# Editing a nanobody against an Enterococcus DUF1722 domain-containing protein

Target sequence: MPVDESLKVFQLSWAYHKYWVMLHSQQAYEEIRHLAKGNKWNLEKQRRYEAILMECQQVRPTRGSIINTALHIWGYFKKEATIEEKKEFFALLEPQEIELNKVLDKLEKLSSKYKNRYLIDSKIFEKNSR

Starting nanobody, numbered sequentially like the target: QVQLVESGGGLVQAGDSLRLSCAASGRTEGLPFSGWFRQALGKEREFVAVITRNGGITYYTDSVKGRFTISRDNAKNTVYLQMNSLKPEDTAVYYCARSSSMFSIVFNSPLAYIYWGQGTQVTVSS

This is the structural model for those sequences.
Amino acid sequence: MPVDESLKVFQLSWAYHKYWVMLHSQQAYEEIRHLAKGNKWNLEKQRRYEAILMECQQVRPTRGSIINTALHIWGYFKKEATIEEKKEFFALLEPQEIELNKVLDKLEKLSSKYKNRYLIDSKIFEKNSR
Amino acid sequence: QVQLVESGGGLVQAGDSLRLSCAASGRTEGLPFSGWFRQALGKEREFVAVITRNGGITYYTDSVKGRFTISRDNAKNTVYLQMNSLKPEDTAVYYCARSSSMFSIVFNSPLAYIYWGQGTQVTVSS
Repeated sequence: MPVDESLKVFQLSWAYHKYWVMLHSQQAYEEIRHLAKGNKWNLEKQRRYEAILMECQQVRPTRGSIINTALHIWGYFKKEATIEEKKEFFALLEPQEIELNKVLDKLEKLSSKYKNRYLIDSKIFEKNSR
Repeated sequence: QVQLVESGGGLVQAGDSLRLSCAASGRTEGLPFSGWFRQALGKEREFVAVITRNGGITYYTDSVKGRFTISRDNAKNTVYLQMNSLKPEDTAVYYCARSSSMFSIVFNSPLAYIYWGQGTQVTVSS
């Protein structure tokens, strides 16, 4: 029997939300990863996934969550990025108060430059989401 | 406030192609998912296809995979549905729709979409 459409829809939704969730709550990120284990998806898992996303909306990013998330995304470019791009990226993480929009704009630009289809449409890069 | 206008529908024969367009006006920031749905007479509105803002994700209902292609032109704020190898079963009113990121969790449900066009009729004769 083929994997049902609800699992595929979840997987695409999760790919869209993943780094936005990580930015807001590492706990939420880990909970959704746990829900995603296996190849079965049901209404109970769907309701829990939706509730976790709503809860994330209420959690503000911290300096730590910003750095952790930025480094995870940066990992996609590590082998391809120029010395100048690396220097510029890490300089954005040095301040005690990180300018989140500058970090995300840089990572979005890298995602476009290096044609990463996984990242290019992530929720984390939407201006309304921060 | 967003307004969506579909065009390109019509009467064609089985095997023909049509290209539907969905032009958006107004501010579409925060509406990262663009979808096509269709509703045949006497049936519920069903998901056809979705595309993200930059085209990184597309997804199609099984009955149209390989025949339909969703695409977008962000300069024109327009989403397209290229429909090839049309069948009588494709006869329906086709609607375009936009979802916010808040409602994108179940992008194949009509309930996830907050802006809708008025629809364009596609009729495929045998």

All structures and effects on binding described here are computed predictions, not measurements.

Trial 1. The binder takes Asn54→Tyr in CDR2 and Met102→His in CDR3. Asn54 packs on target Ile120 and hydrogen-bonds to Asp121, while Met102 grazes target Gln57 and Lys123. The variant is predicted to bind better and becomes the working design. Tyr54 gives up the side-chain hydrogen bond but keeps a backbone one and packs on both target residues. His102 remains peripheral, so the ring's broader packing may explain the gain.

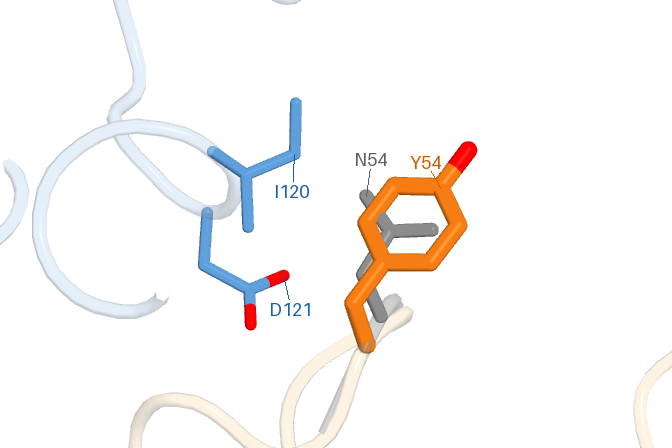
Asn54→Tyr beside target Ile120 and Asp121, with the old side chain gray, the new one orange and target residues blue. These views use one predicted model apiece and draw its polar contacts as dashes; some don't hold up in repeat predictions, and the text doesn't count them.

Trial 2. Phe33→Leu and Phe107→Met remove two binder rings, one in CDR1 against target Tyr16, the other in CDR3 against Val9 and Leu12. Affinity is estimated to be far below the working design's, and both edits are dropped. Leu33 has no stable contact and Met107 keeps only Leu12, suggesting poorer coverage of this hydrophobic helix face.

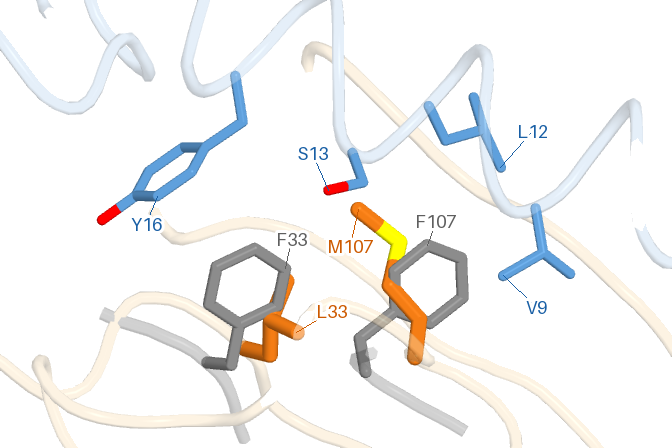
Phe107→Met and Phe33→Leu with target Val9, Leu12, Ser13 and Tyr16.

Trial 3. The edits are Phe33→Ile, Tyr54→Arg and Val106→Leu. Phe33 rests on target Tyr16, Tyr54 on Ile120 and Asp121, and Val106 only brushes Val9, Gln46 and Glu50. Predicted binding improves, and all three are kept. Ile33 holds Tyr16, which binder Phe107 now also reaches. Arg54 retains its predecessor's contacts and adds a salt bridge to target Glu108, while the longer Leu106 packs on the residues valine only brushed. Charge pairing and fuller packing may both contribute.

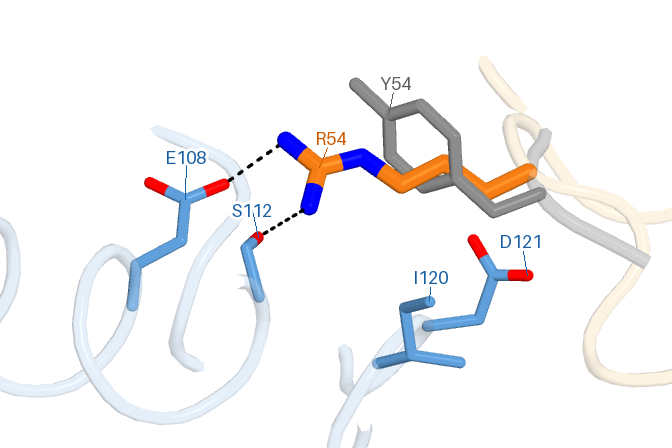
Tyr54→Arg with target Glu108, Ser112, Ile120 and Asp121.

Trial 4. The binder takes Arg53→Asp, Tyr59→Phe and Phe107→Met. Arg53 forms a salt bridge with target Glu126, Tyr59 lies on Lys8, Val9 and Leu12, and Phe107 covers Leu12, Ser13 and Tyr16. The variant is expected to bind much worse and is discarded. No reliable complex emerges, so new contacts are unknown, but replacing a salt bridge with two facing acids is a plausible cause.

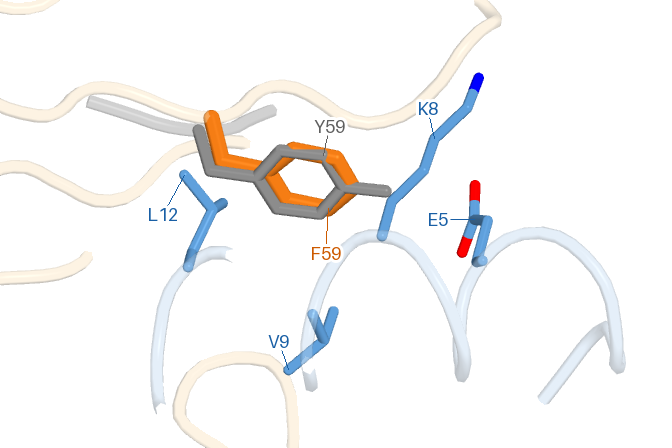
Tyr59→Phe with target Glu5, Lys8, Val9 and Leu12.

Trial 5. Arg54→Asn, Tyr59→Glu and Ser104→Arg come together. Arg54 pairs with target Glu108, Tyr59 packs along the first helix, and Ser104 skims Tyr16 and His17. Estimated affinity falls far below the working design's, and nothing is kept. The binder's placement is uncertain. Asparagine cannot form the salt bridge, but the starting design docks with it, so the charges introduced at 59 and 104 are likelier culprits.

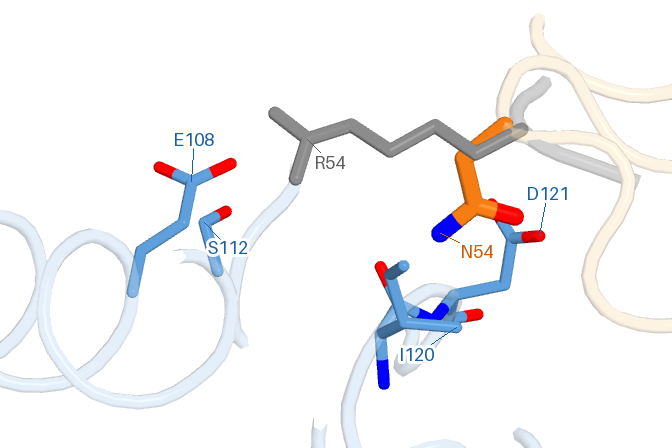
Arg54→Asn, laid onto the earlier pose, with target Glu108, Ser112, Ile120 and Asp121.

Trial 6. The edits are Gly30→Asp, Ile33→Phe and His102→Met. Gly30 grazes target Asn128 and Ile33 packs on Tyr16, while His102 by now hydrogen-bonds to Gln57 and the backbone of Asn128. Under these edits, predicted binding is much worse, so they are dropped. Asp30 hydrogen-bonds to Asn128 and Phe33 keeps Tyr16, but Met102 makes no lasting contact, and binder Ile57 leaves Leu12 and Tyr16. The lost histidine bonds may account for part of the decline.

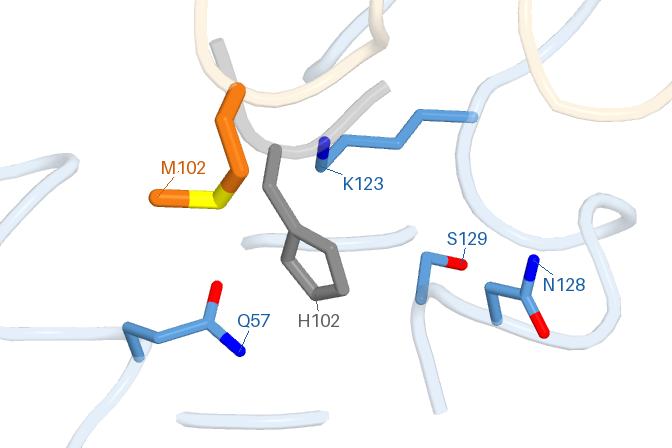
His102→Met with target Gln57, Lys123, Asn128 and Ser129.

Trial 7. Gly30→Asp, at the fringe near target Asn128, is paired with Thr52→Asn. Thr52 packs on target Tyr16 and Asp121 and hydrogen-bonds to the latter. The variant is predicted to bind far worse, and the working design stands. Asp30 packs on Asn128. Asn52 keeps the hydrogen bond but not the packing, and binder residues 54 and 55 lose their backbone bonds to Asp121. Threonine's compact branch may help seat the loop around this aspartate.

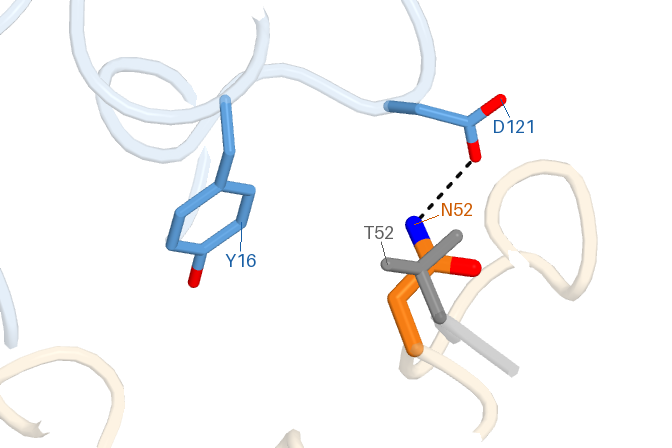
Thr52→Asn with target Tyr16 and Asp121.

Trial 8. Gly30→Asp now accompanies Arg54→Lys and His102→Ile. Gly30 lies near target Asn128, Arg54 pairs with Glu108, and His102 bonds to Gln57 and Asn128. Estimated affinity is higher, and this becomes the working design. Lys54 preserves arginine's contacts, and Asp30 packs on Asn128. Ile102 packs on Asn128 and Ser129 and makes a backbone hydrogen bond with Gln57, so close fit can apparently replace a polar side chain here. Because Asp30 is tolerated, Asn52 looks the likelier problem in trial 7.

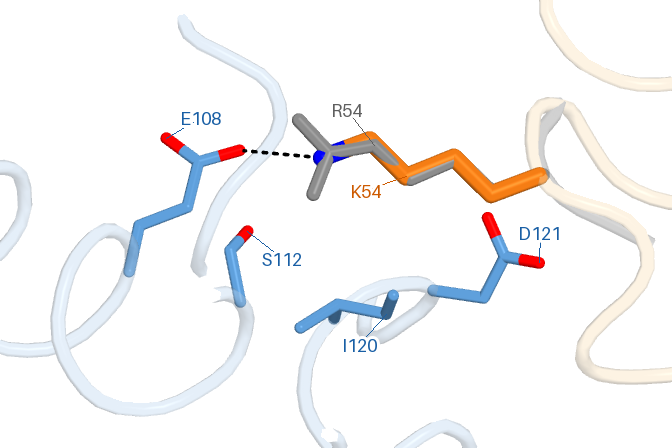
Arg54→Lys with target Glu108, Ser112, Ile120 and Asp121.

Trial 9. Ile102→Met and Leu106→Val restore two starting residues. Ile102 touches target Gln57, Asn128 and Ser129, and Leu106 sits among Val9, Gln46, Tyr49 and Glu50. Under this pair, modelled binding is worse, and neither is kept. Met102 packs only on Gln57, and Val106 hardly reaches the target. Both positions lose packing, which probably explains the decline.

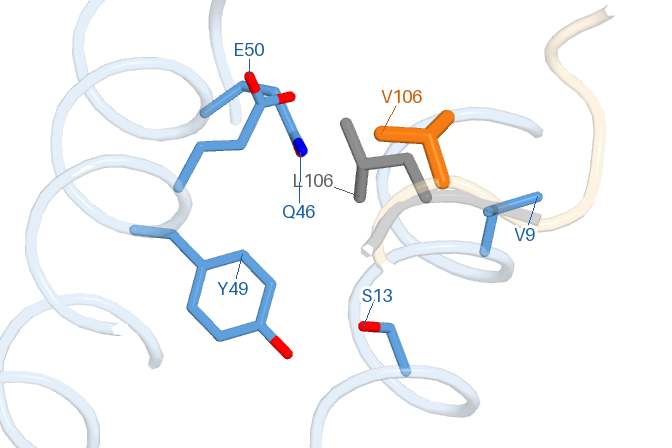
Leu106→Val with target Val9, Ser13, Gln46, Tyr49 and Glu50.

Trial 10. CDR3 takes Ser104→Tyr, Phe107→Asp and Asn108→Leu. Ser104 skims target His17, Phe107 covers Leu12, Ser13 and Tyr16, and Asn108 rests on Val9. The variant is expected to bind far worse and is set aside. The binder shifts: Tyr104 reaches Glu50 and Leu53, and Leu108 keeps Val9, but Asp107 loses contact and binder Ser101 leaves Tyr16 and Glu126. A carboxylate probably cannot replace a ring on this largely nonpolar patch.

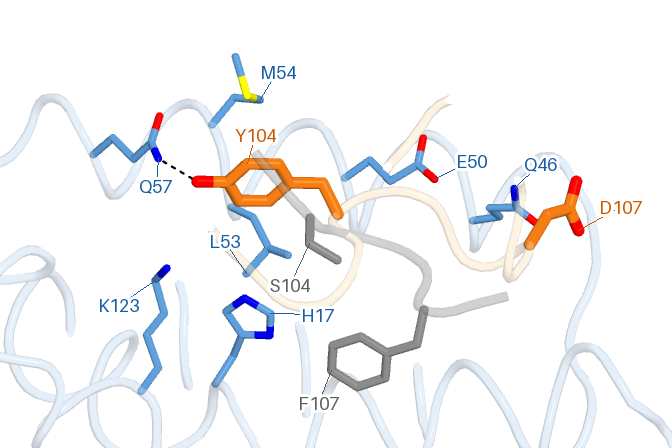
Ser104→Tyr and Phe107→Asp, with the old binder laid onto the new pose, near target His17, Glu50 and Leu53.

Trial 11. The edits are Ile33→Val, Leu106→Arg and Asn108→Ser. Ile33 contacts target Tyr16, Leu106 packs between the helices bearing Val9 and Tyr49, and Asn108 touches Val9. Estimated affinity is much lower, leaving the working design unchanged. No dependable pose is found. Arginine may be too long and polar for leucine's site despite nearby Glu50, and the other two edits shorten contacting side chains.

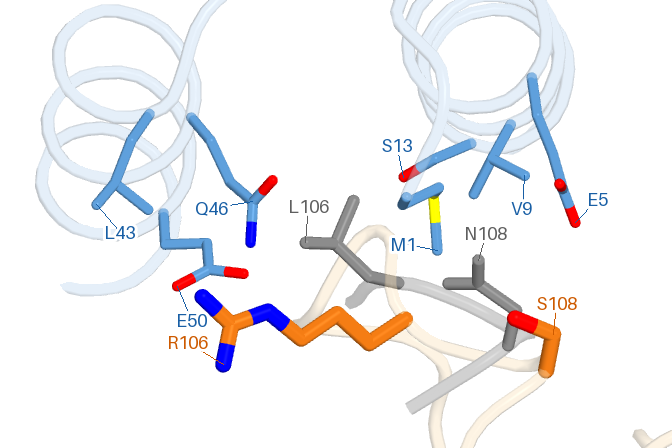
Leu106→Arg and Asn108→Ser near target Val9, Gln46 and Glu50.

Trial 12. Ile105→Asn and Phe107→Tyr alter two CDR3 hydrophobes. Ile105 packs on target Tyr49, Glu50 and Leu53 and has a backbone hydrogen bond with Ser13, while Phe107 lies on Leu12, Ser13 and Tyr16. Predicted binding is far worse under these edits, and both are dropped. The model cannot place the binder with confidence. Each edit adds a polar group, which may be costly to bury here.

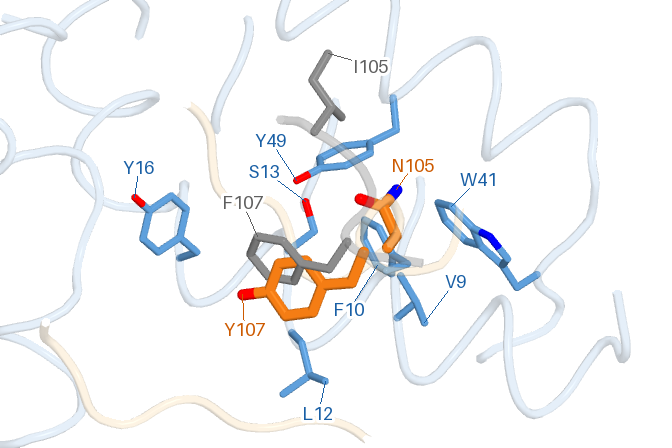
Ile105→Asn and Phe107→Tyr, laid onto the earlier pose, near target Leu12, Ser13, Tyr16 and Tyr49.

Trial 13. The binder takes Tyr59→Asp, Ser101→Asn and Ser104→Gly. Tyr59 spans target Glu5, Lys8, Val9 and Leu12. Ser101 packs on Tyr16 and Glu126 and hydrogen-bonds with Lys123 and Asn128, while Ser104 grazes His17. The variant is predicted to bind much worse and is discarded. With no settled pose, the cause is uncertain, though aspartate offers little of tyrosine's surface and brings negative charge near Glu5.

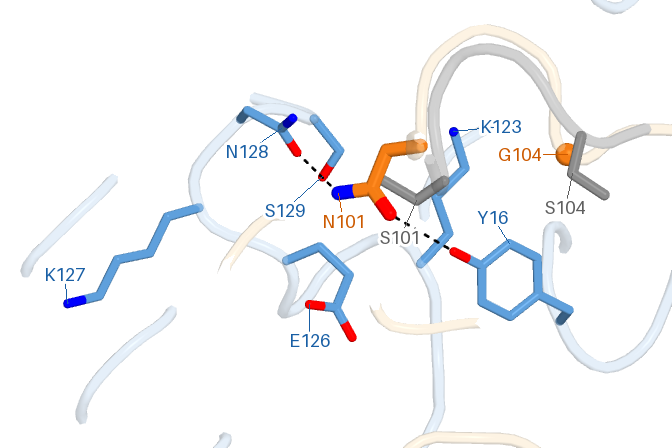
Ser101→Asn and Ser104→Gly near target Tyr16, Lys123, Glu126 and Asn128.

Trial 14. Gly56→Arg joins Tyr59→Glu and Ser101→Asn. Gly56 makes a backbone hydrogen bond with target Asp121, Tyr59 covers the first helix, and Ser101 sits among Tyr16, Lys123, Glu126 and Asn128. Affinity is estimated to be far lower, and none is kept. Again no convincing complex forms. Arginine might distort the glycine turn at Asp121, but the other two edits each also appear in an earlier variant that fails to dock.

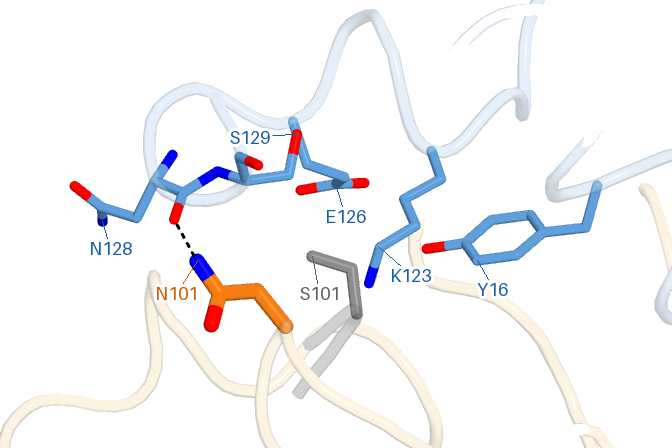
Ser101→Asn with target Tyr16, Lys123, Glu126, Asn128 and Ser129.

Trial 15. Ser101→Arg and Asn108→Gln lengthen two binder side chains, the first between target Tyr16 and the Lys123–Asn128 stretch, the second on Val9. Under them, expected binding is much worse, and the working design stays. The pose is unresolved. Both asparagine and arginine at 101 accompany this result, hinting at limited room, although neither is tested alone.

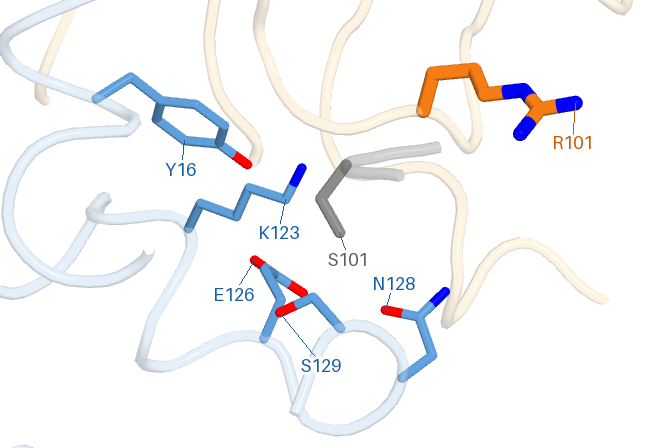
Ser101→Arg, laid onto the earlier pose, with target Tyr16, Lys123, Glu126 and Asn128.

Trial 16. The edits are Asp30→Tyr, Ile102→Pro and Leu106→Pro. Asp30 and Ile102 both pack on target Asn128, and Leu106 contacts Val9, Gln46, Tyr49 and Glu50. The variant is predicted to bind far worse and is dropped. Tyr30 keeps Asn128, but Pro102 only brushes Gln57 and Pro106 retains just Gln46. Binder Thr52 and Ser101 also leave Tyr16. The prolines probably cost both reach and a suitable loop shape.

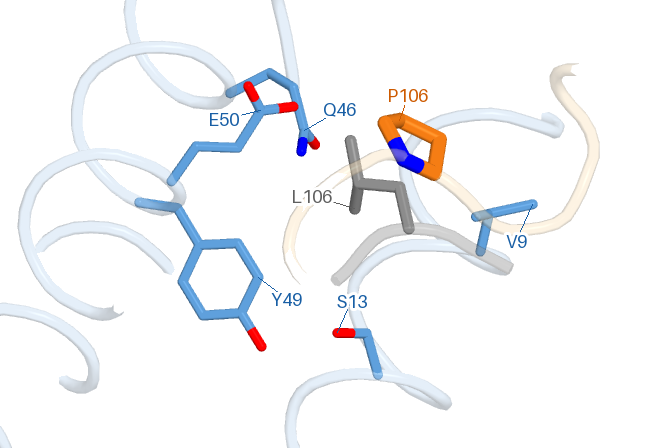
Leu106→Pro with target Val9, Ser13, Gln46, Tyr49 and Glu50.

Trial 17. The binder takes Pro32→Asp, Tyr59→Phe and Leu106→Phe. Pro32 rests on target Glu126, Tyr59 on the first helix, and Leu106 between helices. Estimated affinity is far below the working design's, so the edits are discarded. No trustworthy pose results. Asp32 could repel Glu126, Phe106 could crowd its site, and Phe59 lacks tyrosine's hydroxyl, but these effects cannot be separated.

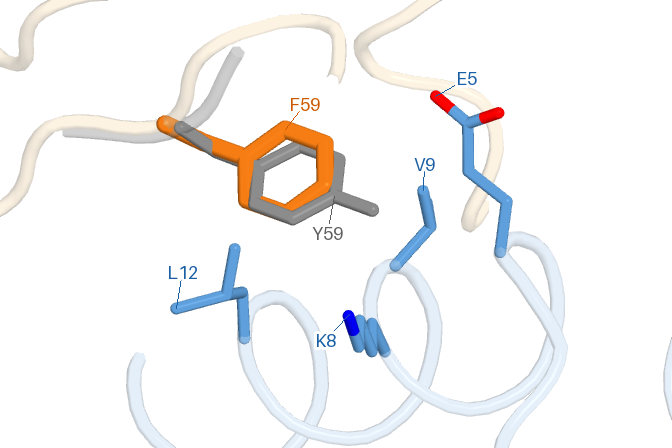
Tyr59→Phe with target Glu5, Lys8, Val9 and Leu12.

The best design overall comes from trial 8 and differs from the start by Gly30→Asp, Phe33→Ile, Asn54→Lys, Met102→Ile and Val106→Leu. Its interface is modelled with confidence, and it is predicted to bind far better than the starting nanobody.

Final sequence: QVQLVESGGGLVQAGDSLRLSCAASGRTEDLPISGWFRQALGKEREFVAVITRKGGITYYTDSVKGRFTISRDNAKNTVYLQMNSLKPEDTAVYYCARSSSIFSILFNSPLAYIYWGQGTQVTVSS

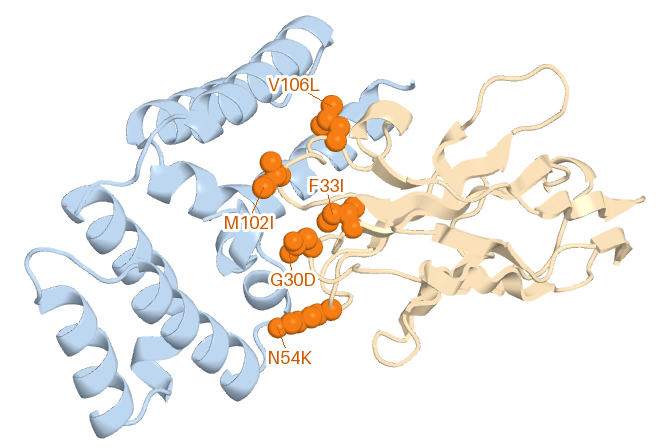
The final complex, with the target pale blue, the binder pale orange and side chains that differ from the start as orange spheres.

Against the target's helical face, the predictions favor hydrophobic packing: binder Ile105 and Leu106 toward Tyr49 and its neighbors, Phe107 and Ile33 on Tyr16, and Tyr59 across Glu5 to Leu12. Around target Asp121, they favor a compact Thr52 and an intact CDR2 backbone at 54 to 56. Positive side chains suit the flanking acids, with binder Arg53 facing Glu126 and lysine or arginine at 54 facing Glu108. Near target Asn128, they favor a small serine at binder position 101 and isoleucine at 102, with aspartate accepted at 30.

The predictions argue against acids facing Glu126 or replacing Tyr59, polar or charged groups at 105 to 107, shorter side chains at 106, larger ones at 101, and prolines at 102 and 106. Every trial combines edits, so each single-position preference remains an inference.